The target is a GIY-YIG nuclease family protein from Phocaeicola.

Target sequence: MLKEEHWSRLIKYLDKDNNDISPEINSIPDNKGGVYIFFIVGPTLPFIERYIAYIGRAQSTPYQNIRKRVKEYLRESNKVNGRHKIVELFKHWKDYLYLMYFECEDNERIVQLEGYLIHSILPPFNDDIPYKIEIKTPQKAF

Starting nanobody, numbered sequentially along the chain rather than by an antibody scheme: EVQLVESGGGVVQPGGSLRLSCVASRISKNIIVDAWYRQTPGNQRDWLATIQRNGRLSYADSVKGRFTVSRDNAKNTVYLQMNSLRPEDTALYYCRDNTGPYWGQGTLVTVSS

Modelled complex:
Amino acid sequence: MLKEEHWSRLIKYLDKDNNDISPEINSIPDNKGGVYIFFIVGPTLPFIERYIAYIGRAQSTPYQNIRKRVKEYLRESNKVNGRHKIVELFKHWKDYLYLMYFECEDNERIVQLEGYLIHSILPPFNDDIPYKIEIKTPQKAF
Amino acid sequence: EVQLVESGGGVVQPGGSLRLSCVASRISKNIIVDAWYRQTPGNQRDWLATIQRNGRLSYADSVKGRFTVSRDNAKNTVYLQMNSLRPEDTALYYCRDNTGPYWGQGTLVTVSS
Repeated sequence: MLKEEHWSRLIKYLDKDNNDISPEINSIPDNKGGVYIFFIVGPTLPFIERYIAYIGRAQSTPYQNIRKRVKEYLRESNKVNGRHKIVELFKHWKDYLYLMYFECEDNERIVQLEGYLIHSILPPFNDDIPYKIEIKTPQKAF
Repeated sequence: EVQLVESGGGVVQPGGSLRLSCVASRISKNIIVDAWYRQTPGNQRDWLATIQRNGRLSYADSVKGRFTVSRDNAKNTVYLQMNSLRPEDTALYYCRDNTGPYWGQGTLVTVSS
């Protein structure tokens, strides 16, 4: 159904040399907001094919979108003052990072969906777990 | 189980064209063929193009303007039209569905004078 929302395919985050952003990241729209999930994927995780490491959002604005926002994480991981858990995620797992995203143009729904997912999953590399959030189950995210 | 069969590879001169096909069997509502990759010996696979469920197209810079991806929903087939082929396009070509992780055997394209 063309109106049904779907999560994207799994996209490797870094290129084949694990030094730069994968060219496949350019398949992500540069004019859409949404929610994205970083997964750790690899044979070193017993019983888990895909481990949800981090959940984030990109608001839909003239200056922000999913593609731009996800690219910022590599730069942040290399900064002296980068967020501690992002730096730790990349320090240990950068070669195994994959991404999925869900497009949404409603910035309020984007915030609600991200908060719902973080609260429900408690990803280990998110710094802040929402302790007060109005949960509205997103009907089209699943 | 989804089964993907790539075909249409062959030997072609530089500047030539080929059209690759990817036929999918046992496609369910939630499974769609959506991407093309290629691999040269000794290297990991390179992403070439994505055709999203809503028809949005994306291409790697190395093939943009020369390659075109399309989908025929009636035949459960995805195509890669390759024009202005160069020797560096020589590779084994693969399609993927959105659920991967498995790779098929691929179809070999050789561009040589």

Every structure described here, and every gain, loss or lack of change in binding, comes from computation rather than measurement.

The first round makes the substitution R96->D in the nanobody's CDR3. Predicted binding is reduced relative to the starting design. The original arginine lies close to the target's R9, pairing two positive charges, so an aspartate might seem a natural partner. Yet the variant cannot be placed on the target with confidence, and there are no reliable contacts to explain why. Reversing a charge does not necessarily turn a repulsion into a useful attraction. The starting design remains the parent, meaning the best design so far, on which the next substitution is made.

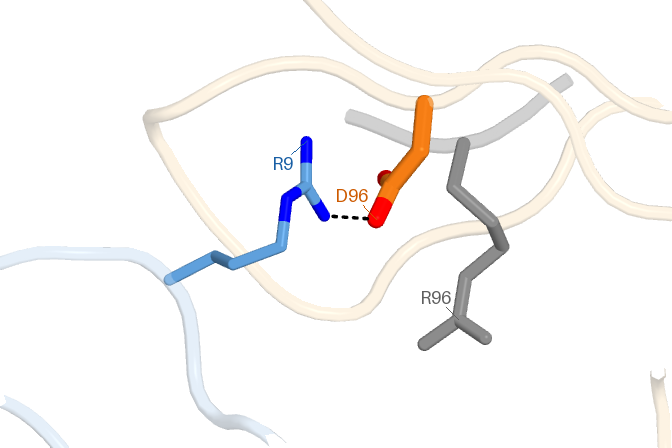
R96->D beside the target's R9, with the old side chain in gray, the new one in orange and the target in blue. In every panel, a dashed line is a polar contact in that particular model; only those that persist from model to model count as bonds in the text.

Round two tries R96->A at the same position, and this variant is expected to be a stronger binder. Alanine only grazes the target's R9 and brings no charge near it. Elsewhere in CDR3, the backbone of G100 gains a hydrogen bond to the target's R50. Taken with the aspartate result, this suggests that position 96 is best served by a small, neutral residue that leaves R9 undisturbed. The variant becomes the parent.

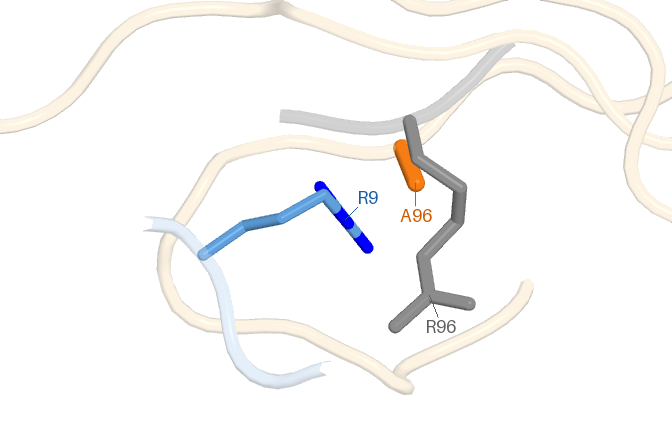
R96->A, shown with the target's R9.

Round three combines N54->F and R56->S in CDR2. Predicted binding is reduced. In the parent, N54 rests against the target's K3, while R56 lies against the target's P29 and forms a salt bridge with its E103. Neither replacement keeps a lasting contact. Serine has neither the reach nor the charge of arginine, and phenylalanine finds no surface to cover in return. Either loss could matter, and the paired change cannot separate them. Both substitutions are dropped.

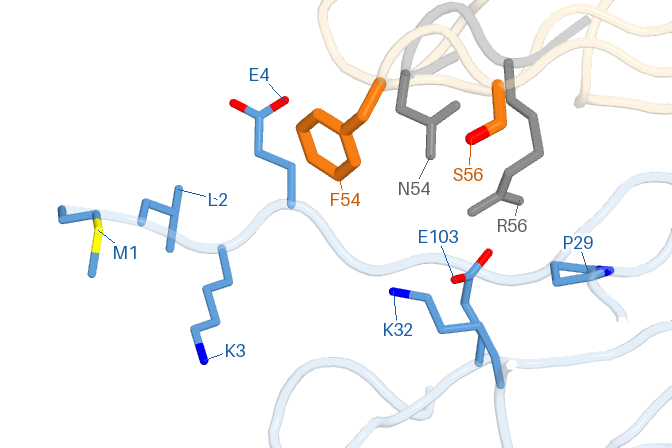
N54->F and R56->S, with target residues including K3, P29, K32 and E103.

In round four, D34->Q is made in CDR1, and the result is expected to be a much weaker binder. The aspartate forms a salt bridge with the target's R9, whereas the longer, uncharged glutamine holds no consistent contact. The nanobody also shifts on the target, losing the hydrogen bonds from its Q52 to the backbone of target S27 and from its G100 to target R50. The salt bridge therefore appears to help position the whole binder. D34 stays.

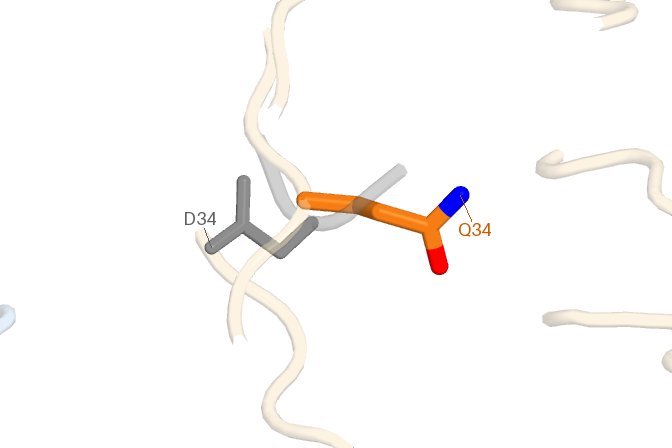
D34->Q, with the old binder laid onto the new pose and no target residue near enough to be drawn.

Round five pairs A35->F in CDR1 with S58->Y in CDR2. Predicted binding is sharply reduced. Both original residues are small and sit directly against the target, A35 on R9 and S58 on S27. With aromatic rings in their place, no dependable binding arrangement emerges. Crowding is a plausible cause, since a small residue already in contact may have little room to grow, but neither substitution can be blamed individually. The parent is retained.

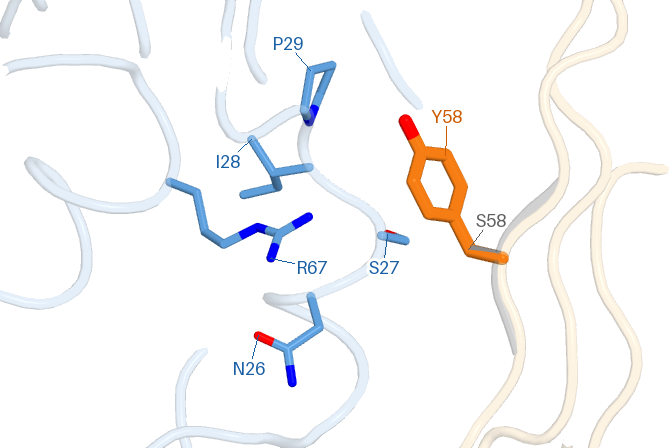
S58->Y, with the variant laid onto the earlier design's pose near target residues N26, S27, I28, P29 and R67.

The sixth round introduces T50->V in CDR2, giving what is expected to be a weaker binder. Threonine touches the target's S27 only lightly. Valine brushes both S27 and R9, and the nanobody shifts its position. The two side chains are nearly the same shape, differing by a methyl in place of a hydroxyl, so the hydroxyl may be useful in these polar surroundings. The faint contacts do not establish this. T50 is kept.

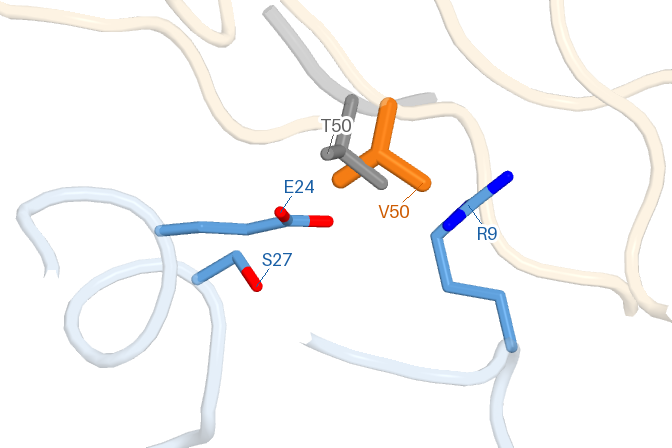
T50->V, shown with the target's R9, E24 and S27.

Round seven brings together Q52->H in CDR2 and D97->E in CDR3. Predicted binding is improved. Locally, the exchange looks unpromising. Q52 forms hydrogen bonds with the target's Y101 and the backbone of its S27, while histidine simply packs against S27. Likewise, the backbone of D97 forms a hydrogen bond to the target's R9, which E97 hardly meets.

The gains appear elsewhere. The nanobody's framework residue D46 forms a salt bridge with target K16, its R56 makes a hydrogen bond to the backbone of target S27, and its N98 settles against R9. The benefit may thus come from a better fit across the interface, though it cannot be assigned to either substitution alone. Both are carried into the new parent.

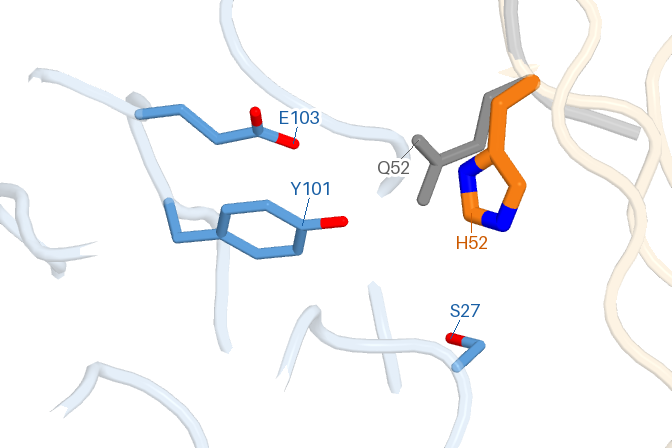
Q52->H, shown with the target's S27, Y101 and E103.

Round eight makes P101->L in CDR3, and the variant is expected to be a stronger binder. Proline lies against the target's V41 and Y98, whereas leucine packs against the target's R50. An arginine offers a long hydrocarbon stem as well as a charged tip, so it can partner a nonpolar residue. Removing proline may also let the loop adjust: the backbone of the nanobody's E97 gains a hydrogen bond to R9, although its Y102 loses one to the target's E49. L101 joins the parent.

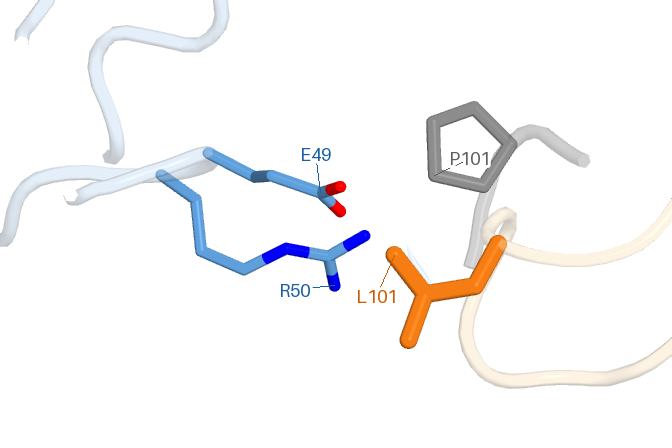
P101->L near the target's E49 and R50, with the old binder laid onto the new pose.

With H52->T in CDR2 and T99->Q in CDR3, round nine yields a design expected to be a far weaker binder. The short threonine does not maintain histidine's contact with the target's S27. Glutamine at 99 preserves the hydrogen bond to target R50, which uses the binder's backbone. Beyond these sites, the nanobody's L101 comes away from R50, and its framework Q44 loses a hydrogen bond to the backbone of target K16. Losing the histidine is a tempting explanation, but the larger residue at 99 could equally disturb CDR3. Neither change is kept.

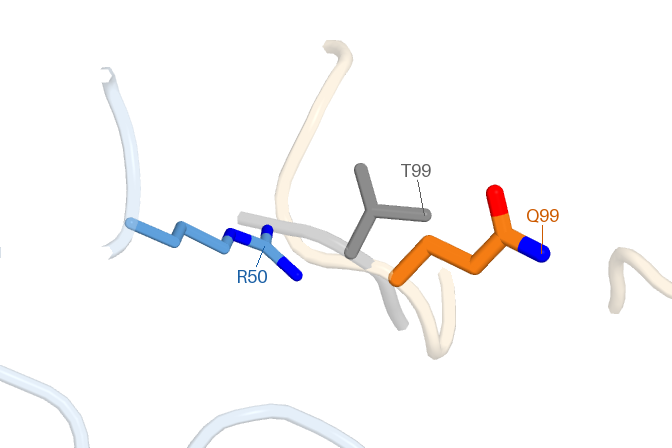
T99->Q, shown with the target's R50.

Round ten returns to CDR2 with T50->N. Predicted binding is greatly reduced. Threonine in this parent lightly touches the target's R9 and E24, and asparagine is similarly marginal against R9 and S27. The clearer differences are indirect: the nanobody's D34 no longer packs on R9, and its Q44 loses both packing and hydrogen bonding with target K16. Since polar asparagine and nonpolar valine both fare worse, the position may need threonine's particular combination of shape and hydroxyl. The parent is unchanged.

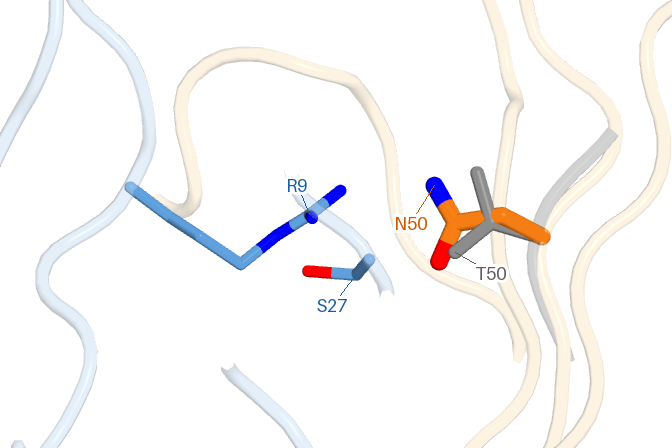
T50->N near the target's R9 and S27, with the old binder laid onto the new pose.

In round eleven, A96->R restores the original CDR3 residue, and predicted binding is strongly reduced. Where alanine scarcely touches the target's R9, arginine again puts a positive charge beside it. The nanobody's L101 also loses its packing on target R50. This reversal shows that the preference for alanine persists after the other accepted changes, probably because it avoids both repulsion and bulk. A96 remains.

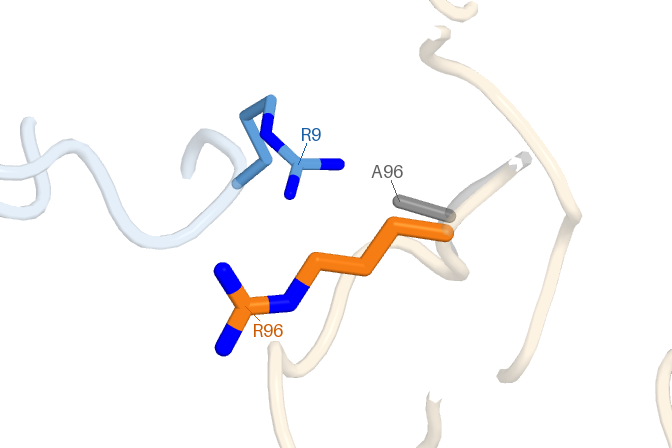
A96->R, shown with the target's R9.

Round twelve tests L101->F in CDR3. Predicted binding is essentially unchanged. Phenylalanine keeps leucine's packing against the target's R50 and extends to its E49, without an evident benefit. The site seems to accept either an aliphatic or an aromatic side chain, provided it lies against R50. The parent keeps leucine.

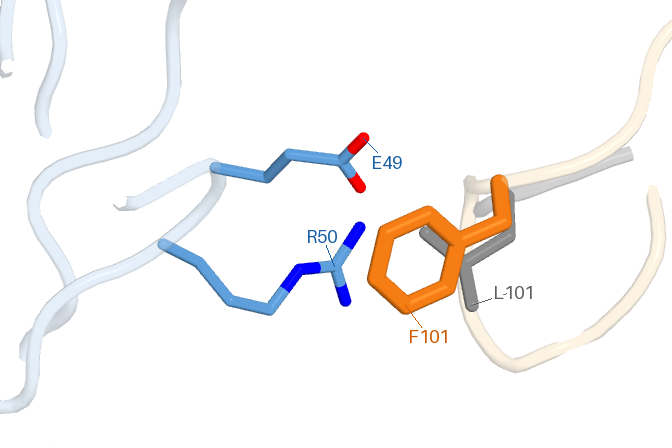
L101->F, shown with the target's E49 and R50.

For round thirteen, the substitution is G100->N, also in CDR3, and predicted binding stays about the same. Glycine makes only glancing contact with the target's R50. Asparagine forms hydrogen bonds with target R9 and the backbone of target L10, but the nanobody's framework Y37 stops packing on R9. The gain and loss may offset each other, and new hydrogen bonds often add little when they replace bonds to water. Glycine is retained.

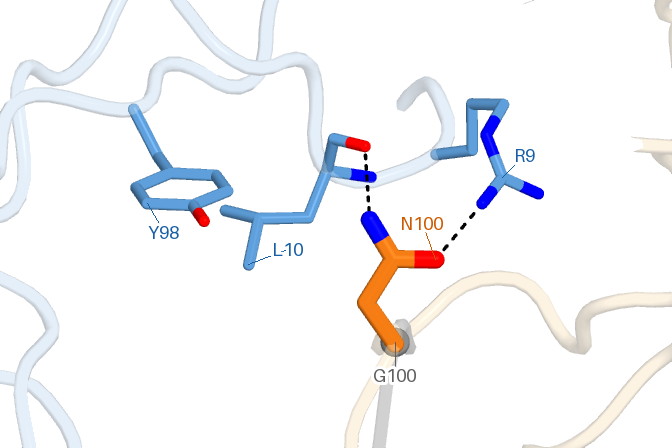
G100->N, shown with the target's R9, L10 and Y98.

Round fourteen changes neighboring CDR3 residues, N98->Q and T99->S. The variant is expected to be a weaker binder. Like asparagine, glutamine packs against the target's R9 and forms a backbone-to-backbone hydrogen bond with its L10, and it adds a bond to the backbone of target W7. Serine preserves threonine's backbone hydrogen bond to target R50. The contacts therefore do not account for the decline. A more flexible side chain at 98 or the loss of branching at 99 might make the loop less well ordered. Both substitutions are discarded.

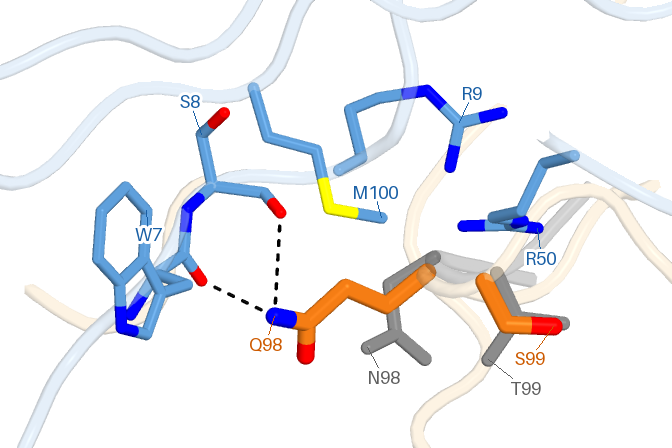
N98->Q and T99->S, shown with the target's W7, S8, R9, R50 and M100.

Round fifteen places proline in CDR1 through A35->P. Predicted binding is much reduced. Alanine packs against the target's R9, while the proline variant has no reliably modelled position on the target. Proline restricts the backbone and removes its amide hydrogen, which could distort the segment carrying the neighboring D34. Along with the earlier variant containing F35, this suggests little tolerance for altered shape here. Alanine stays.

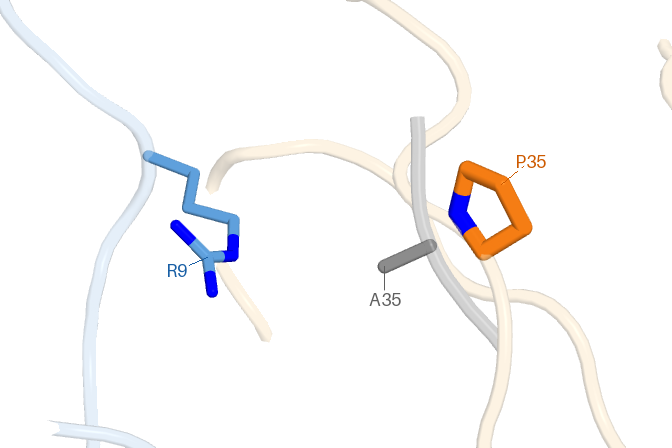
A35->P, shown with the target's R9.

Round sixteen makes T50->I in CDR2, and this design is expected to be a much weaker binder. In place of threonine's light contact with the target's R9 and E24, isoleucine packs directly on R9. However, the nanobody's A35 and Y37 both lose their packing on R9, and its L101 leaves target R50. The larger side chain seems to make its own contact at the expense of others. Valine, asparagine and isoleucine all fall short of threonine, which is retained.

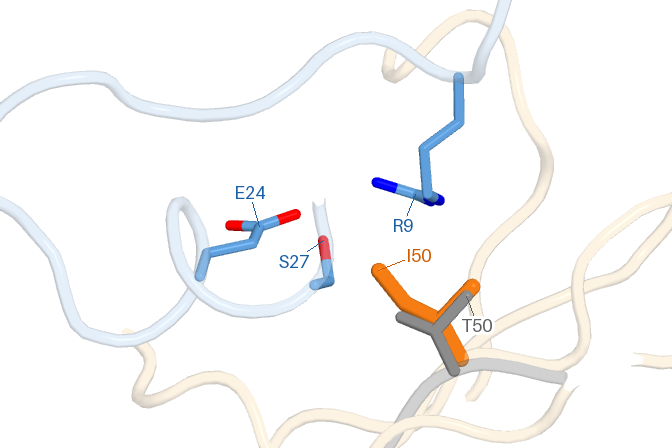
T50->I, shown with the target's R9, E24 and S27.

The best design overall is the parent established in round eight, carrying Q52->H, R96->A, D97->E and P101->L. Its interface is modelled with confidence, and it is expected to be a much stronger binder than the starting nanobody.

Final sequence: EVQLVESGGGVVQPGGSLRLSCVASRISKNIIVDAWYRQTPGNQRDWLATIHRNGRLSYADSVKGRFTVSRDNAKNTVYLQMNSLRPEDTALYYCAENTGLYWGQGTLVTVSS

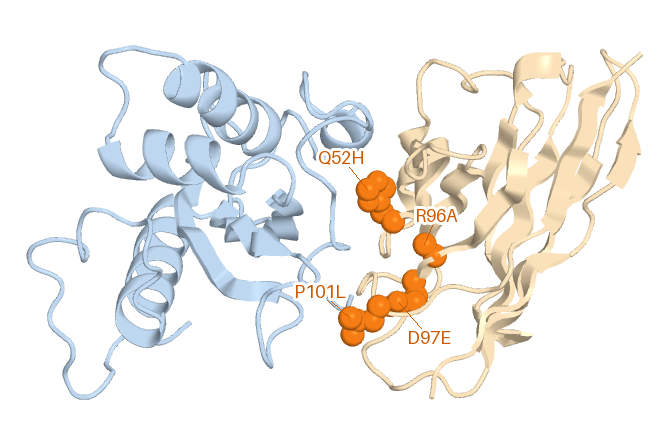
The final complex, with the target in pale blue, the binder in pale orange and the side chains that differ from the start as orange spheres.

The predictions favor a binder organized around the target's R9. On the nanobody, this calls for an acidic side chain at 34 to form the salt bridge, a small residue at 35, and a small, neutral one at 96. The binder's Y37 packs against and forms hydrogen bonds with both R9 and target E24. In CDR3, the backbones of E97, N98 and T99 bond to the target's R9, L10 and R50, respectively, while a sizeable nonpolar residue at 101, leucine or phenylalanine, covers R50.

Around the target's S27, the favored design uses H52, introduced together with E97, along with a long, basic R56 and a small S58. Its framework also contributes, with W47 against the target's P23, E24 and S27, and Q44 and D46 engaging K16, although these positions were not varied. Threonine is preferred at binder position 50 despite its slight contact with the target.

The predictions argue against either charge at binder position 96, neutralizing D34, placing proline at 35, or introducing aromatic rings at 35 and 58 together. They also give little reason to pursue an extra contact for its own sake, especially when it disturbs the existing packing around the target's R9 and R50.